Scientist: The target is a bacterial DUF1840 domain-containing protein: MLVTFSCDVYPNTTYFGDIAQTLLKMMGKRGNVPGAILAKDVPIALEQLQSALEKQKTQSSVNSDDETDAGQKHWKEKPVPLAHRALPLIELLTAAAKANCNVMWDRN

The starting binder is a nanobody: QVQLVETGGGLVQPGGSLRLSCAASGFTFGIYIMGWARQVPGKGLEWVSYILNDRFIEYQSSVKGRFTISRDNAKSTVYLQMNSLKPEDTAVYYCARARLVMRNGEVVAEMKYWGQGTQVTVSS

Modelled complex:
Amino acid sequence: MLVTFSCDVYPNTTYFGDIAQTLLKMMGKRGNVPGAILAKDVPIALEQLQSALEKQKTQSSVNSDDETDAGQKHWKEKPVPLAHRALPLIELLTAAAKANCNVMWDRN
Amino acid sequence: QVQLVETGGGLVQPGGSLRLSCAASGFTFGIYIMGWARQVPGKGLEWVSYILNDRFIEYQSSVKGRFTISRDNAKSTVYLQMNSLKPEDTAVYYCARARLVMRNGEVVAEMKYWGQGTQVTVSS
């Protein structure tokens, strides 16, 4: 499932549904699809997302990175941080907040 | 801990140029709006410019066309290129991490964190 976020002043941003639901919960939403955020609430949702991403980064860095047991591949890959994957949504939310417009999301 | 350190100020003649830099640390730099504010002698603090990315840049009308804000997320640094400087640009310039807030029916930028500032003096 693909989920697309939109507003009137910025290009649409699409995520896989599991990532989209994670980001929605970080914004203080239940993760229901479709949904919307009223313009007046977009700055709050943006701040909540940013705060949650900072917290997730800290918890992720404390997470054990040495899962080299059991003969698995052993070079340590650095996954793309969720904060970097969230940048397009942050850009959309910032544009919507500045323009005082609603943000919506729906499945493709 | 959030830290912002401004550099690049100095004394220049009218029409001259300066480039300010701001080194940031203690937060995920790339997800926040960054900007520059200035304290003009005898006046309050005022926004100069702010940036999220190439598609989201704002300038105060008095500096538009003369100043250019940019950022390098890999270096956690924001810049202000100031050209065609005028005596009225004389101020302490602060780098800031900003957030957008609703105030009196308007969306405005609010400084959340700022550095110690760098002095820019434009004098003949």
């Amino acid at each position: 499932m693909l989920v697309t976020f939109s507003c009137d002043v910025y290009p649409n941003t699409t995520y896989f549904g599991d990532i989209a639901q994670t980001l929605l919960k970080m914004m203080g939403k239940r993760g229901n699809v479709p949904g919307a955020i009223l313009a007046k609430d977009v700055p709050i949702a943006l701040e909540q997302l940013q705060s949650a991403l900072e917290k997730q980064k800290t918890q992720s860095s404390v997470n054990s990175d040495d899962e080299t047991d059991a003969g698995q591949k052993h070079w340590k890959e650095k996954p793309v941080p969720l904060a970097h994957r969230a940048l397009p949504l942050i850009e959309l939310l910032t544009a919507a907040a500045k323009a005082n417009c609603n943000v919506m999301w729906d499945r493709n | 801990q959030v830290q912002l350190v401004e550099t690049g100020g100095g004394l220049v003649q009218p029409g001259g140029s300066l480039r300010l830099s701001c080194a940031a640390s203690g937060f995920t730099f790339g997800i926040y709006i960054m900007g520059w504010a200035r304290q003009v002698p005898g006046k309050g603090l005022e926004w100069v410019s702010y940036i999220l990315n190439d598609r989201f840049i704002e300038y105060q009308s008095s500096v538009k066309g003369r100043f250019t804000i940019s950022r390098d997320n890999a270096k956690s640094t924001v810049y202000l290129q100031m050209n065609s400087l005028k005596p009225e640009d004389t101020a302490v310039y602060y780098c800031a991490r900003a957030r957008l807030v609703m105030r009196n029916g308007e969306v405005v930028a609010e400084m959340k964190y700022w550095g110690q500032g760098t002095q820019v003096t434009v004098s003949s």

How does it sit?

Colleague: Every structure and binding outcome here is a computed prediction, with no assay behind it. Numbering runs sequentially along each chain, without an antibody scheme. The site is mostly helical. The binder's CDR1 loop lies against target Gln50, Glu54 and the hydrophobic Leu53, Leu87 and Ile90. CDR2 covers target Tyr10, Glu91, Thr94, Ala95 and Lys98, while CDR3 reaches target Glu47 and Ala97. Each mutant is made from, and compared with, the best design so far, the template.

Scientist: Binder Tyr32 rests against target Gln50 and Glu54, hydrogen bonding to the latter. How does the Y32K mutant stack up against the template on binding?

Colleague: Far behind it, by prediction. No reliable pose emerges, so the lysine's contacts are unknown. A positive charge might seem suited to the glutamate, but it probably cannot replace the ring's broad packing surface.

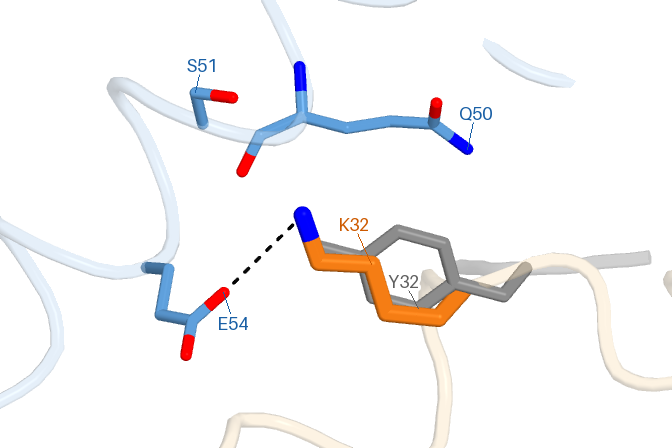
Y32K, with the old side chain gray, the new one orange, and target Gln50, Ser51 and Glu54 blue. Throughout, dashed lines are the polar contacts of just the one model drawn; the text counts only contacts that most of the models share.

Scientist: Binder Thr28 hydrogen bonds to target Glu54 and Lys57, and binder Ile31 nestles among target Gln50, Leu53, Leu87 and Ile90. Does T28Q+I31H weaken the interaction?

Colleague: Yes, the predicted interaction is much weaker, and the binder cannot be placed with confidence. Polar histidine may suit that greasy patch poorly, or glutamine may be too long for threonine's bonds. Either swap could be responsible.

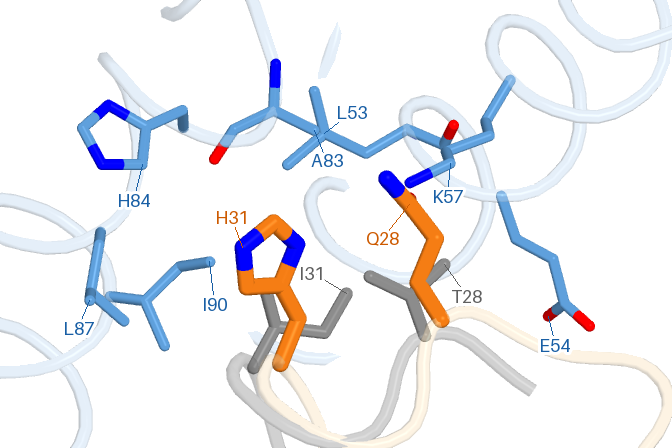
T28Q+I31H near target Leu53, Glu54, Lys57, Leu87 and Ile90.

Scientist: Gly30 in CDR1 only grazes target Leu87. If G30I went into the binder, would the complex be more or less stable?

Colleague: More stable, as modelled. Isoleucine settles against target His84 and Leu87, probably burying surface that glycine, lacking a side chain, leaves open. G30I enters the template.

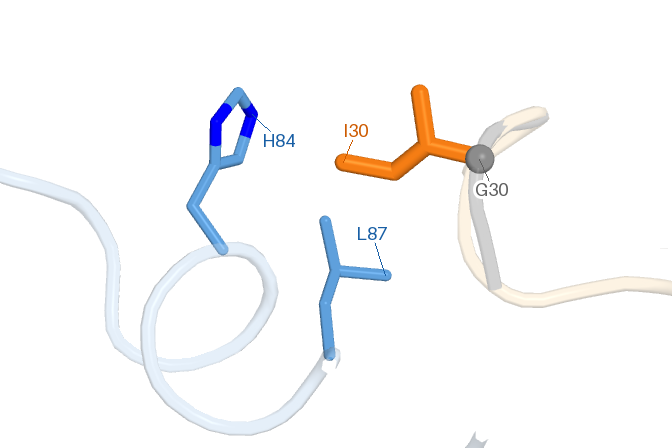
G30I beside target His84 and Leu87.

Scientist: Binder Ile30 now has those contacts, and Met102 in CDR3 leans on target Lys40. Tell me if I30G+M102R compromises binding.

Colleague: Yes, predicted binding is compromised. The arginine stays against target Lys40 and hydrogen bonds to target Asn100 and the Ala39 backbone, while the glycine merely brushes target Leu87. The lost packing may outweigh the new bonds, though the arginine's own effect isn't isolated.

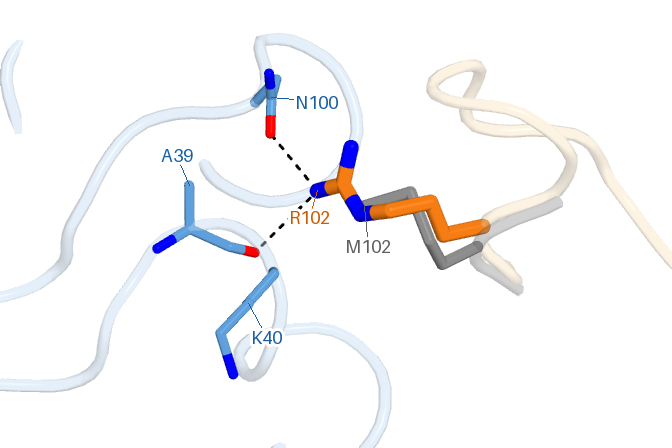
M102R with target Ala39, Lys40 and Asn100.

Scientist: Phe56 in CDR2 covers target Thr94 and Ala95, while Leu100 in CDR3 skims target Pro43, Thr94, Ala97 and Lys98. How does F56G+L100D compare with the template?

Colleague: It is predicted to fall far behind, and it takes a different pose. There the aspartate meets target Ile19 and forms a salt bridge with target Arg85, while the glycine hardly reaches target His84. Removing both hydrophobic side chains plausibly undermines the original arrangement.

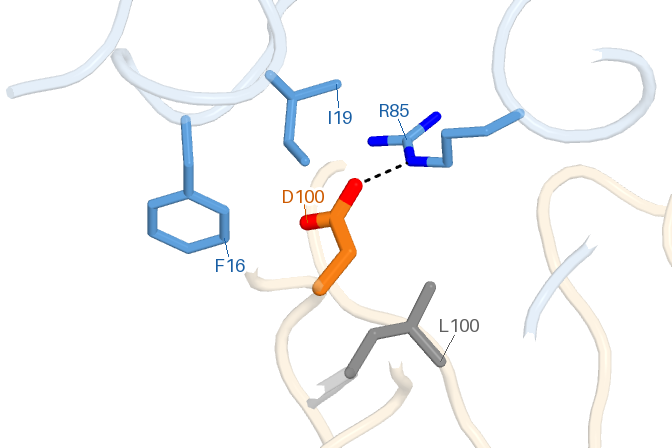
L100D near target Phe16, Ile19 and Arg85, with the old binder laid onto the new pose.

Scientist: Binder Ile30 lies against target His84 and Leu87. Does I30S weaken the interaction?

Colleague: Yes, the computed interaction weakens. Serine keeps only a faint touch on target Leu87. Like glycine, it seems too small to cover this patch.

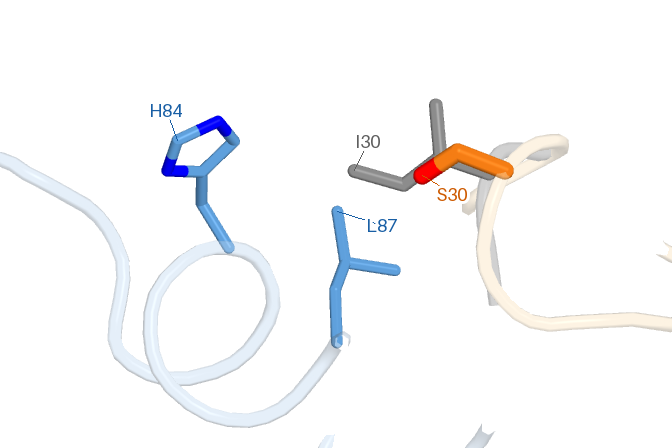
I30S beside target His84 and Leu87.

Scientist: Binder Leu100 makes only glancing contact around target Ala97 and Lys98. With L100H, would the complex be more or less stable?

Colleague: Less stable, by prediction. Histidine presses against target Lys98, binder Val107 moves from target Ala97 to Lys98, and binder Arg55 loses its packing on target Tyr10. The ring may unsettle its neighbours more than its own contact repays.

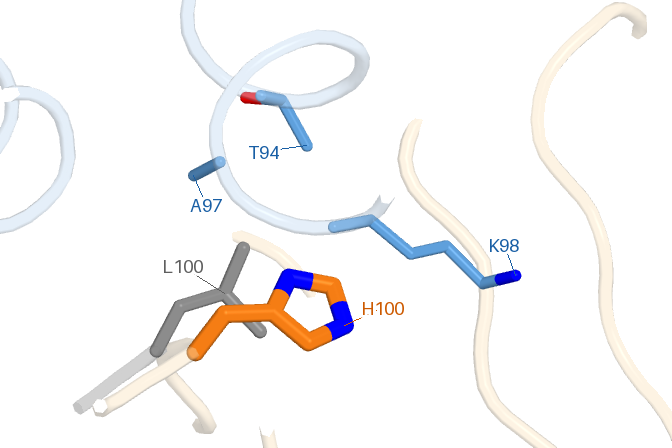
L100H with target Thr94, Ala97 and Lys98.

Scientist: Binder Tyr32 sits on target Gln50 and Glu54, and binder Phe56 on target Thr94 and Ala95. Tell me if Y32K+F56Q compromises binding.

Colleague: Yes, severely, in the prediction. The lysine forms a salt bridge with target Glu54 but lacks tyrosine's packing. The glutamine turns to target Tyr10 and Glu91, bonding to the latter's backbone. Y32K fares badly alone too, so glutamine's share is unclear.

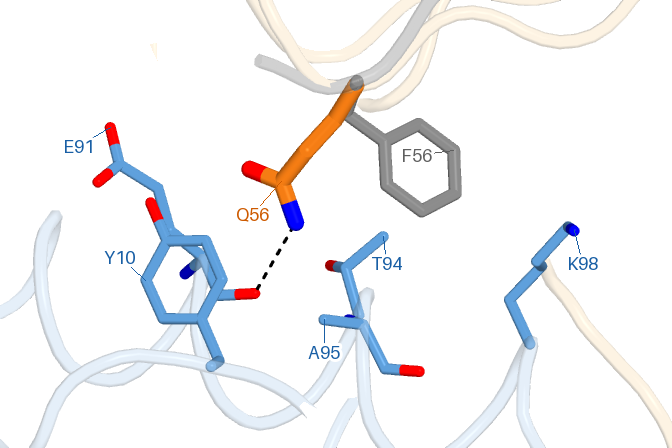
F56Q among target Tyr10, Glu91, Thr94 and Ala95.

Scientist: Y32Q+K112G replaces that same tyrosine over target Gln50 and Glu54, plus a CDR3 lysine that just reaches target Glu47. Where does it stand against the template?

Colleague: Behind it on predicted binding. Glutamine keeps a hydrogen bond to target Glu54 without the packing, and glycine makes no lasting contact. Binder Arg55 gains a hydrogen bond to target Tyr10. The missing ring is again a likely cost, although the glycine may contribute.

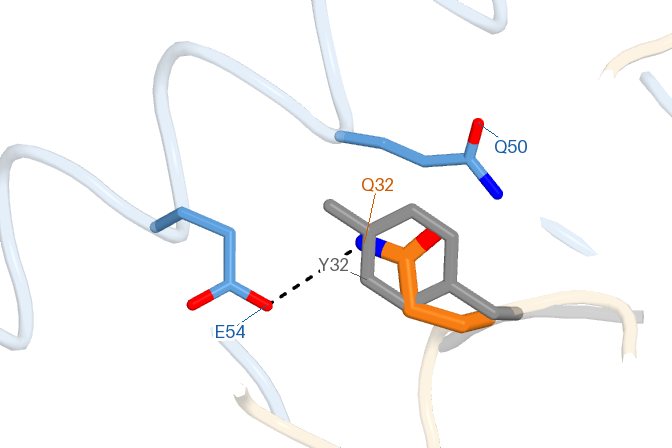
Y32Q beside target Gln50 and Glu54.

Scientist: In the template, binder Ile31 touches target Gln50, Leu53 and Ile90, and Arg55 in CDR2 lies on target Tyr10. Does I31V+R55I weaken the interaction?

Colleague: Yes, it is expected to weaken greatly. The shorter valine keeps the backbone hydrogen bond to target Gln50 but no longer reaches target Leu53. The new isoleucine still meets target Tyr10, and binder Leu52 picks up target Ile90. Such modest shifts don't explain so large a drop.

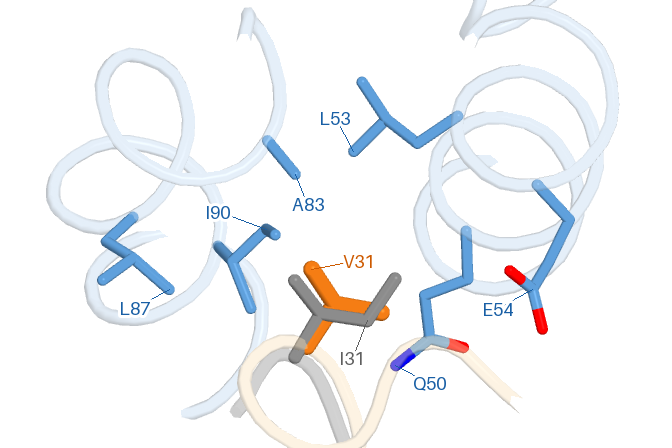
I31V among target Gln50, Leu53, Leu87 and Ile90.

Scientist: Thr28 in CDR1 holds target Glu54 through backbone and side-chain hydrogen bonds. Would T28P make the complex more or less stable?

Colleague: Less stable, as computed. Proline touches target Glu54 but has neither a backbone NH nor a hydroxyl to offer it, which is the likely cost. Binder Arg97 gains a salt bridge to that glutamate, but binder Tyr32 stops packing against it, and binder Ile30 leaves target Leu87.

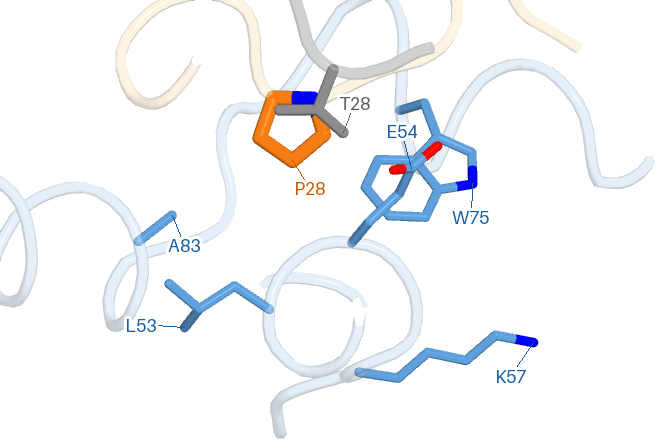
T28P near target Leu53, Glu54 and Lys57.

Scientist: Next door, binder Phe27 scarcely contacts target Glu54. Tell me if F27N compromises binding.

Colleague: Yes, predicted binding suffers badly. Asparagine rests on target Lys57, while binder Thr28 loses its hydrogen bonds to target Glu54. The phenylalanine probably braces CDR1 from within, so a residue can matter while hardly touching the target.

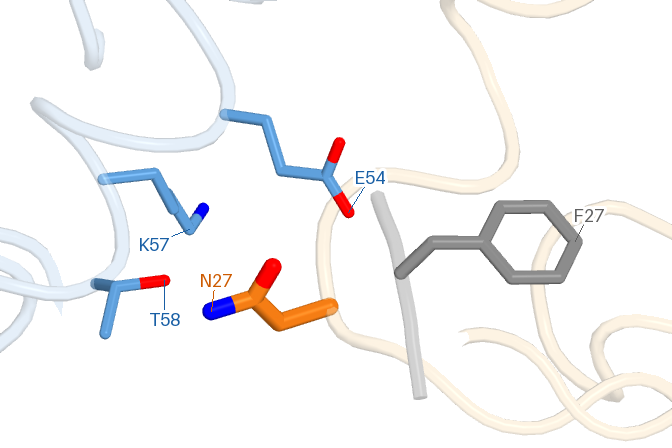
F27N near target Glu54, Lys57 and Thr58, with the old binder laid onto the new pose.

Scientist: Binder Phe56 lies over target Thr94 and Ala95. How does the F56L mutant stack up against the template?

Colleague: Ahead of it on predicted binding. Leucine keeps those partners and adds target Tyr10 and Glu91. Binder Leu52 reaches target Ile90 and binder Asn53 hydrogen bonds to target Tyr10, though binder Ile30 slips off target Leu87. A smaller, branched hydrophobe seems to let CDR2 seat more closely. F56L joins G30I in the template.

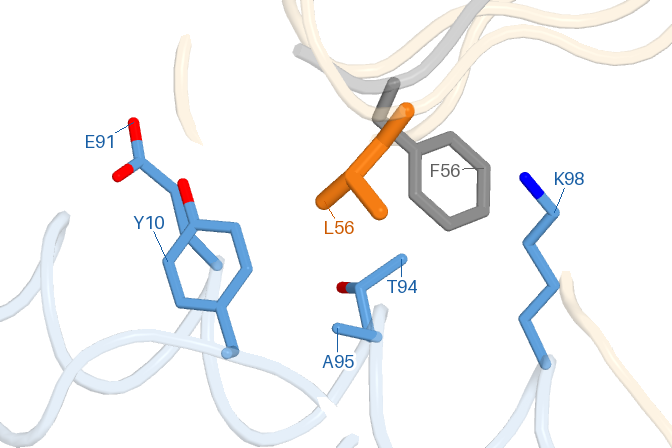
F56L among target Tyr10, Glu91, Thr94 and Ala95.

Scientist: In CDR3, Glu106 has no steady target partner, and Lys112 now forms a salt bridge with target Glu47. Does E106Q+K112A weaken the interaction?

Colleague: No, the modelled interaction tightens. Neither new residue holds a target contact, so that salt bridge is gone. Binder Met102 gains packing on target Lys40, while binder Leu100 leaves target Ala97 and Lys98. The contacts don't explain the gain, and neither swap can be credited alone. Both enter the template.

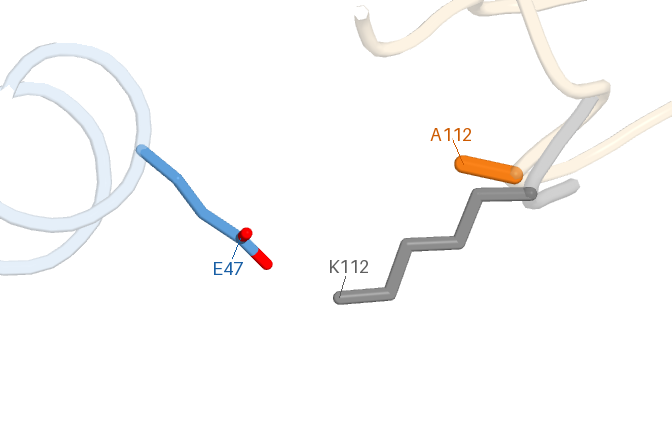
K112A beside target Glu47.

Scientist: Binder Leu56 fits among target Tyr10, Glu91, Thr94 and Ala95. If L56Y went in, would the complex be more or less stable?

Colleague: Less stable, the prediction says. Tyrosine only brushes target Lys98. Binder Tyr50, Leu52 and Asn53 also lose their respective contacts with target Lys98, Ile90 and Tyr10. The ring is probably too bulky for CDR2 to sit close.

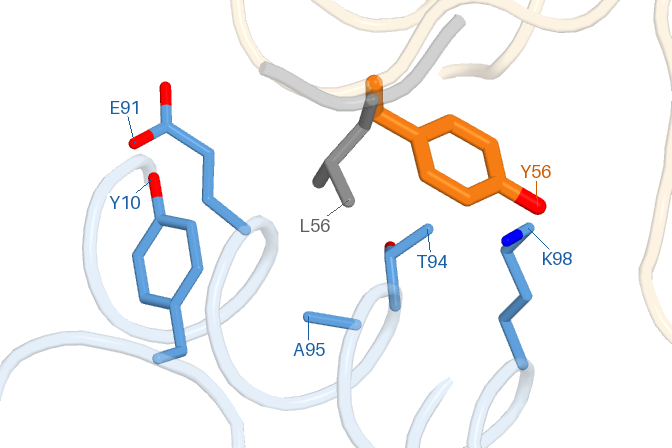
L56Y with target Tyr10, Glu91, Thr94, Ala95 and Lys98.

Scientist: Binder Ile30 rests on target His84, and binder Met102 on target Lys40. Tell me if I30G+M102P compromises binding.

Colleague: Yes, binding is expected to suffer. Glycine gives up target His84 and only grazes Leu87, while proline meets target Pro43 instead of Lys40. That fits the earlier preference for isoleucine, but proline's part can't be separated out.

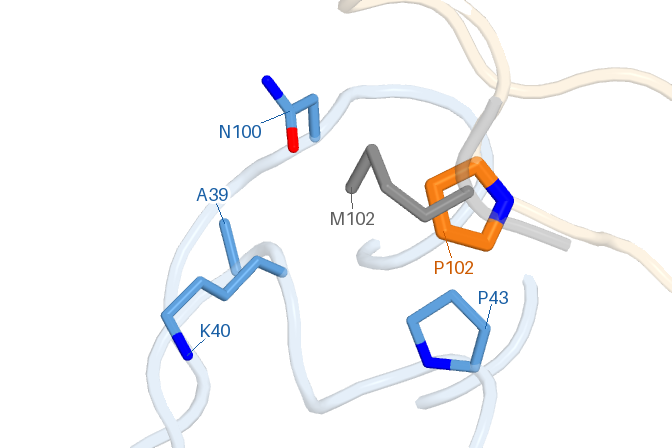
M102P near target Ala39, Lys40, Pro43 and Asn100.

Scientist: Leu52 in CDR2 is tucked against target Ile90, Glu91 and Thr94. How does L52H measure up to the template?

Colleague: Far behind it in computed binding. Histidine retains only target Glu91. A flat, polar ring likely fits poorly where leucine covers the nonpolar parts of this helix.

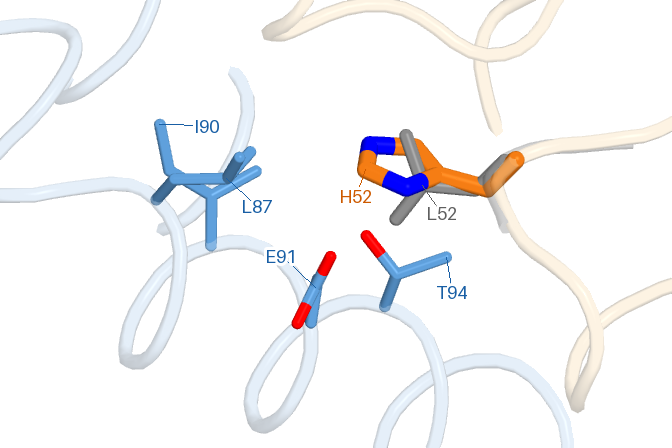
L52H against target Leu87, Ile90, Glu91 and Thr94.

Scientist: Binder Leu56 still contacts target Tyr10, Glu91, Thr94 and Ala95. Does L56F weaken the interaction?

Colleague: Yes, the predicted interaction weakens. Phenylalanine keeps all those partners but target Glu91. Binder Ile30 regains target Leu87, yet binder Tyr50, Leu52 and Asn53 lose the same contacts as with L56Y. Again, an aromatic ring seems to hinder the seating of CDR2.

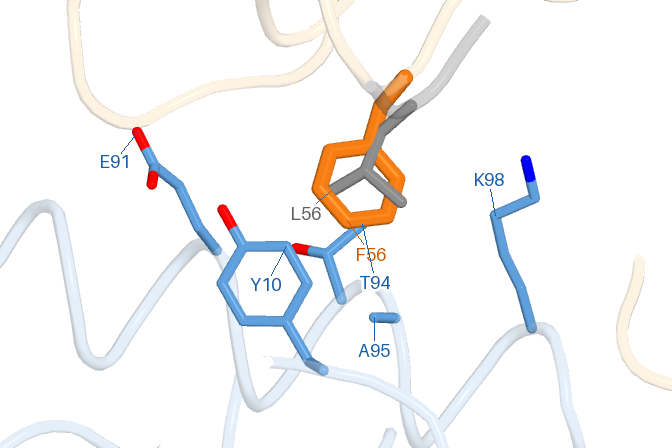
L56F among target Tyr10, Glu91, Thr94 and Ala95.

Scientist: Which design comes out best overall?

Colleague: The one carrying G30I+F56L+E106Q+K112A. It is predicted to bind far better than the start, with a confidently modelled interface. Its sequence is: QVQLVETGGGLVQPGGSLRLSCAASGFTFIIYIMGWARQVPGKGLEWVSYILNDRLIEYQSSVKGRFTISRDNAKSTVYLQMNSLKPEDTAVYYCARARLVMRNGQVVAEMAYWGQGTQVTVSS

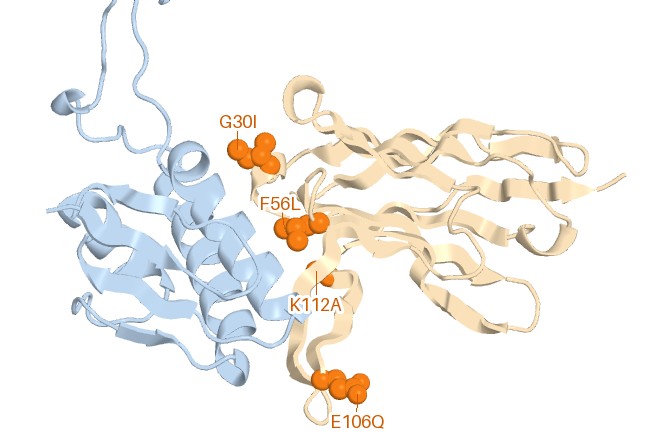
The whole final complex, target pale blue and binder pale orange, with the side chains that differ from the start as orange spheres.

Scientist: So what does this target want from a binder?

Colleague: The predictions favor an interface carried by CDR1 and CDR2. In CDR1, that means Thr28 donating hydrogen bonds to target Glu54, a sizeable hydrophobe like Ile30 against target His84, Ile31 on target Leu53 and Ile90, and the Tyr32 ring over target Gln50 and Glu54. Binder Phe27 probably supports the loop. The case for binder Ile31 is less direct, since it changes only alongside other swaps.

In CDR2, they favor leucines at 52 and 56, fitted against the target helix from Ile90 to Ala95. Around them, binder Asn53 hydrogen bonds to target Tyr10 and Glu91, and binder Glu58 pairs with target Lys98, though neither is varied. In CDR3, Arg99 keeps a salt bridge to target Glu47, and neutral Gln106 and Ala112 are favored as a pair, for unclear reasons.

On the binder, the predictions argue against asparagine at 27, proline at 28, tiny residues at 30, losing the ring at 32, histidine at 52 or 100, and aromatic bulk at 56. They also discourage trading close packing for a new hydrogen bond or salt bridge.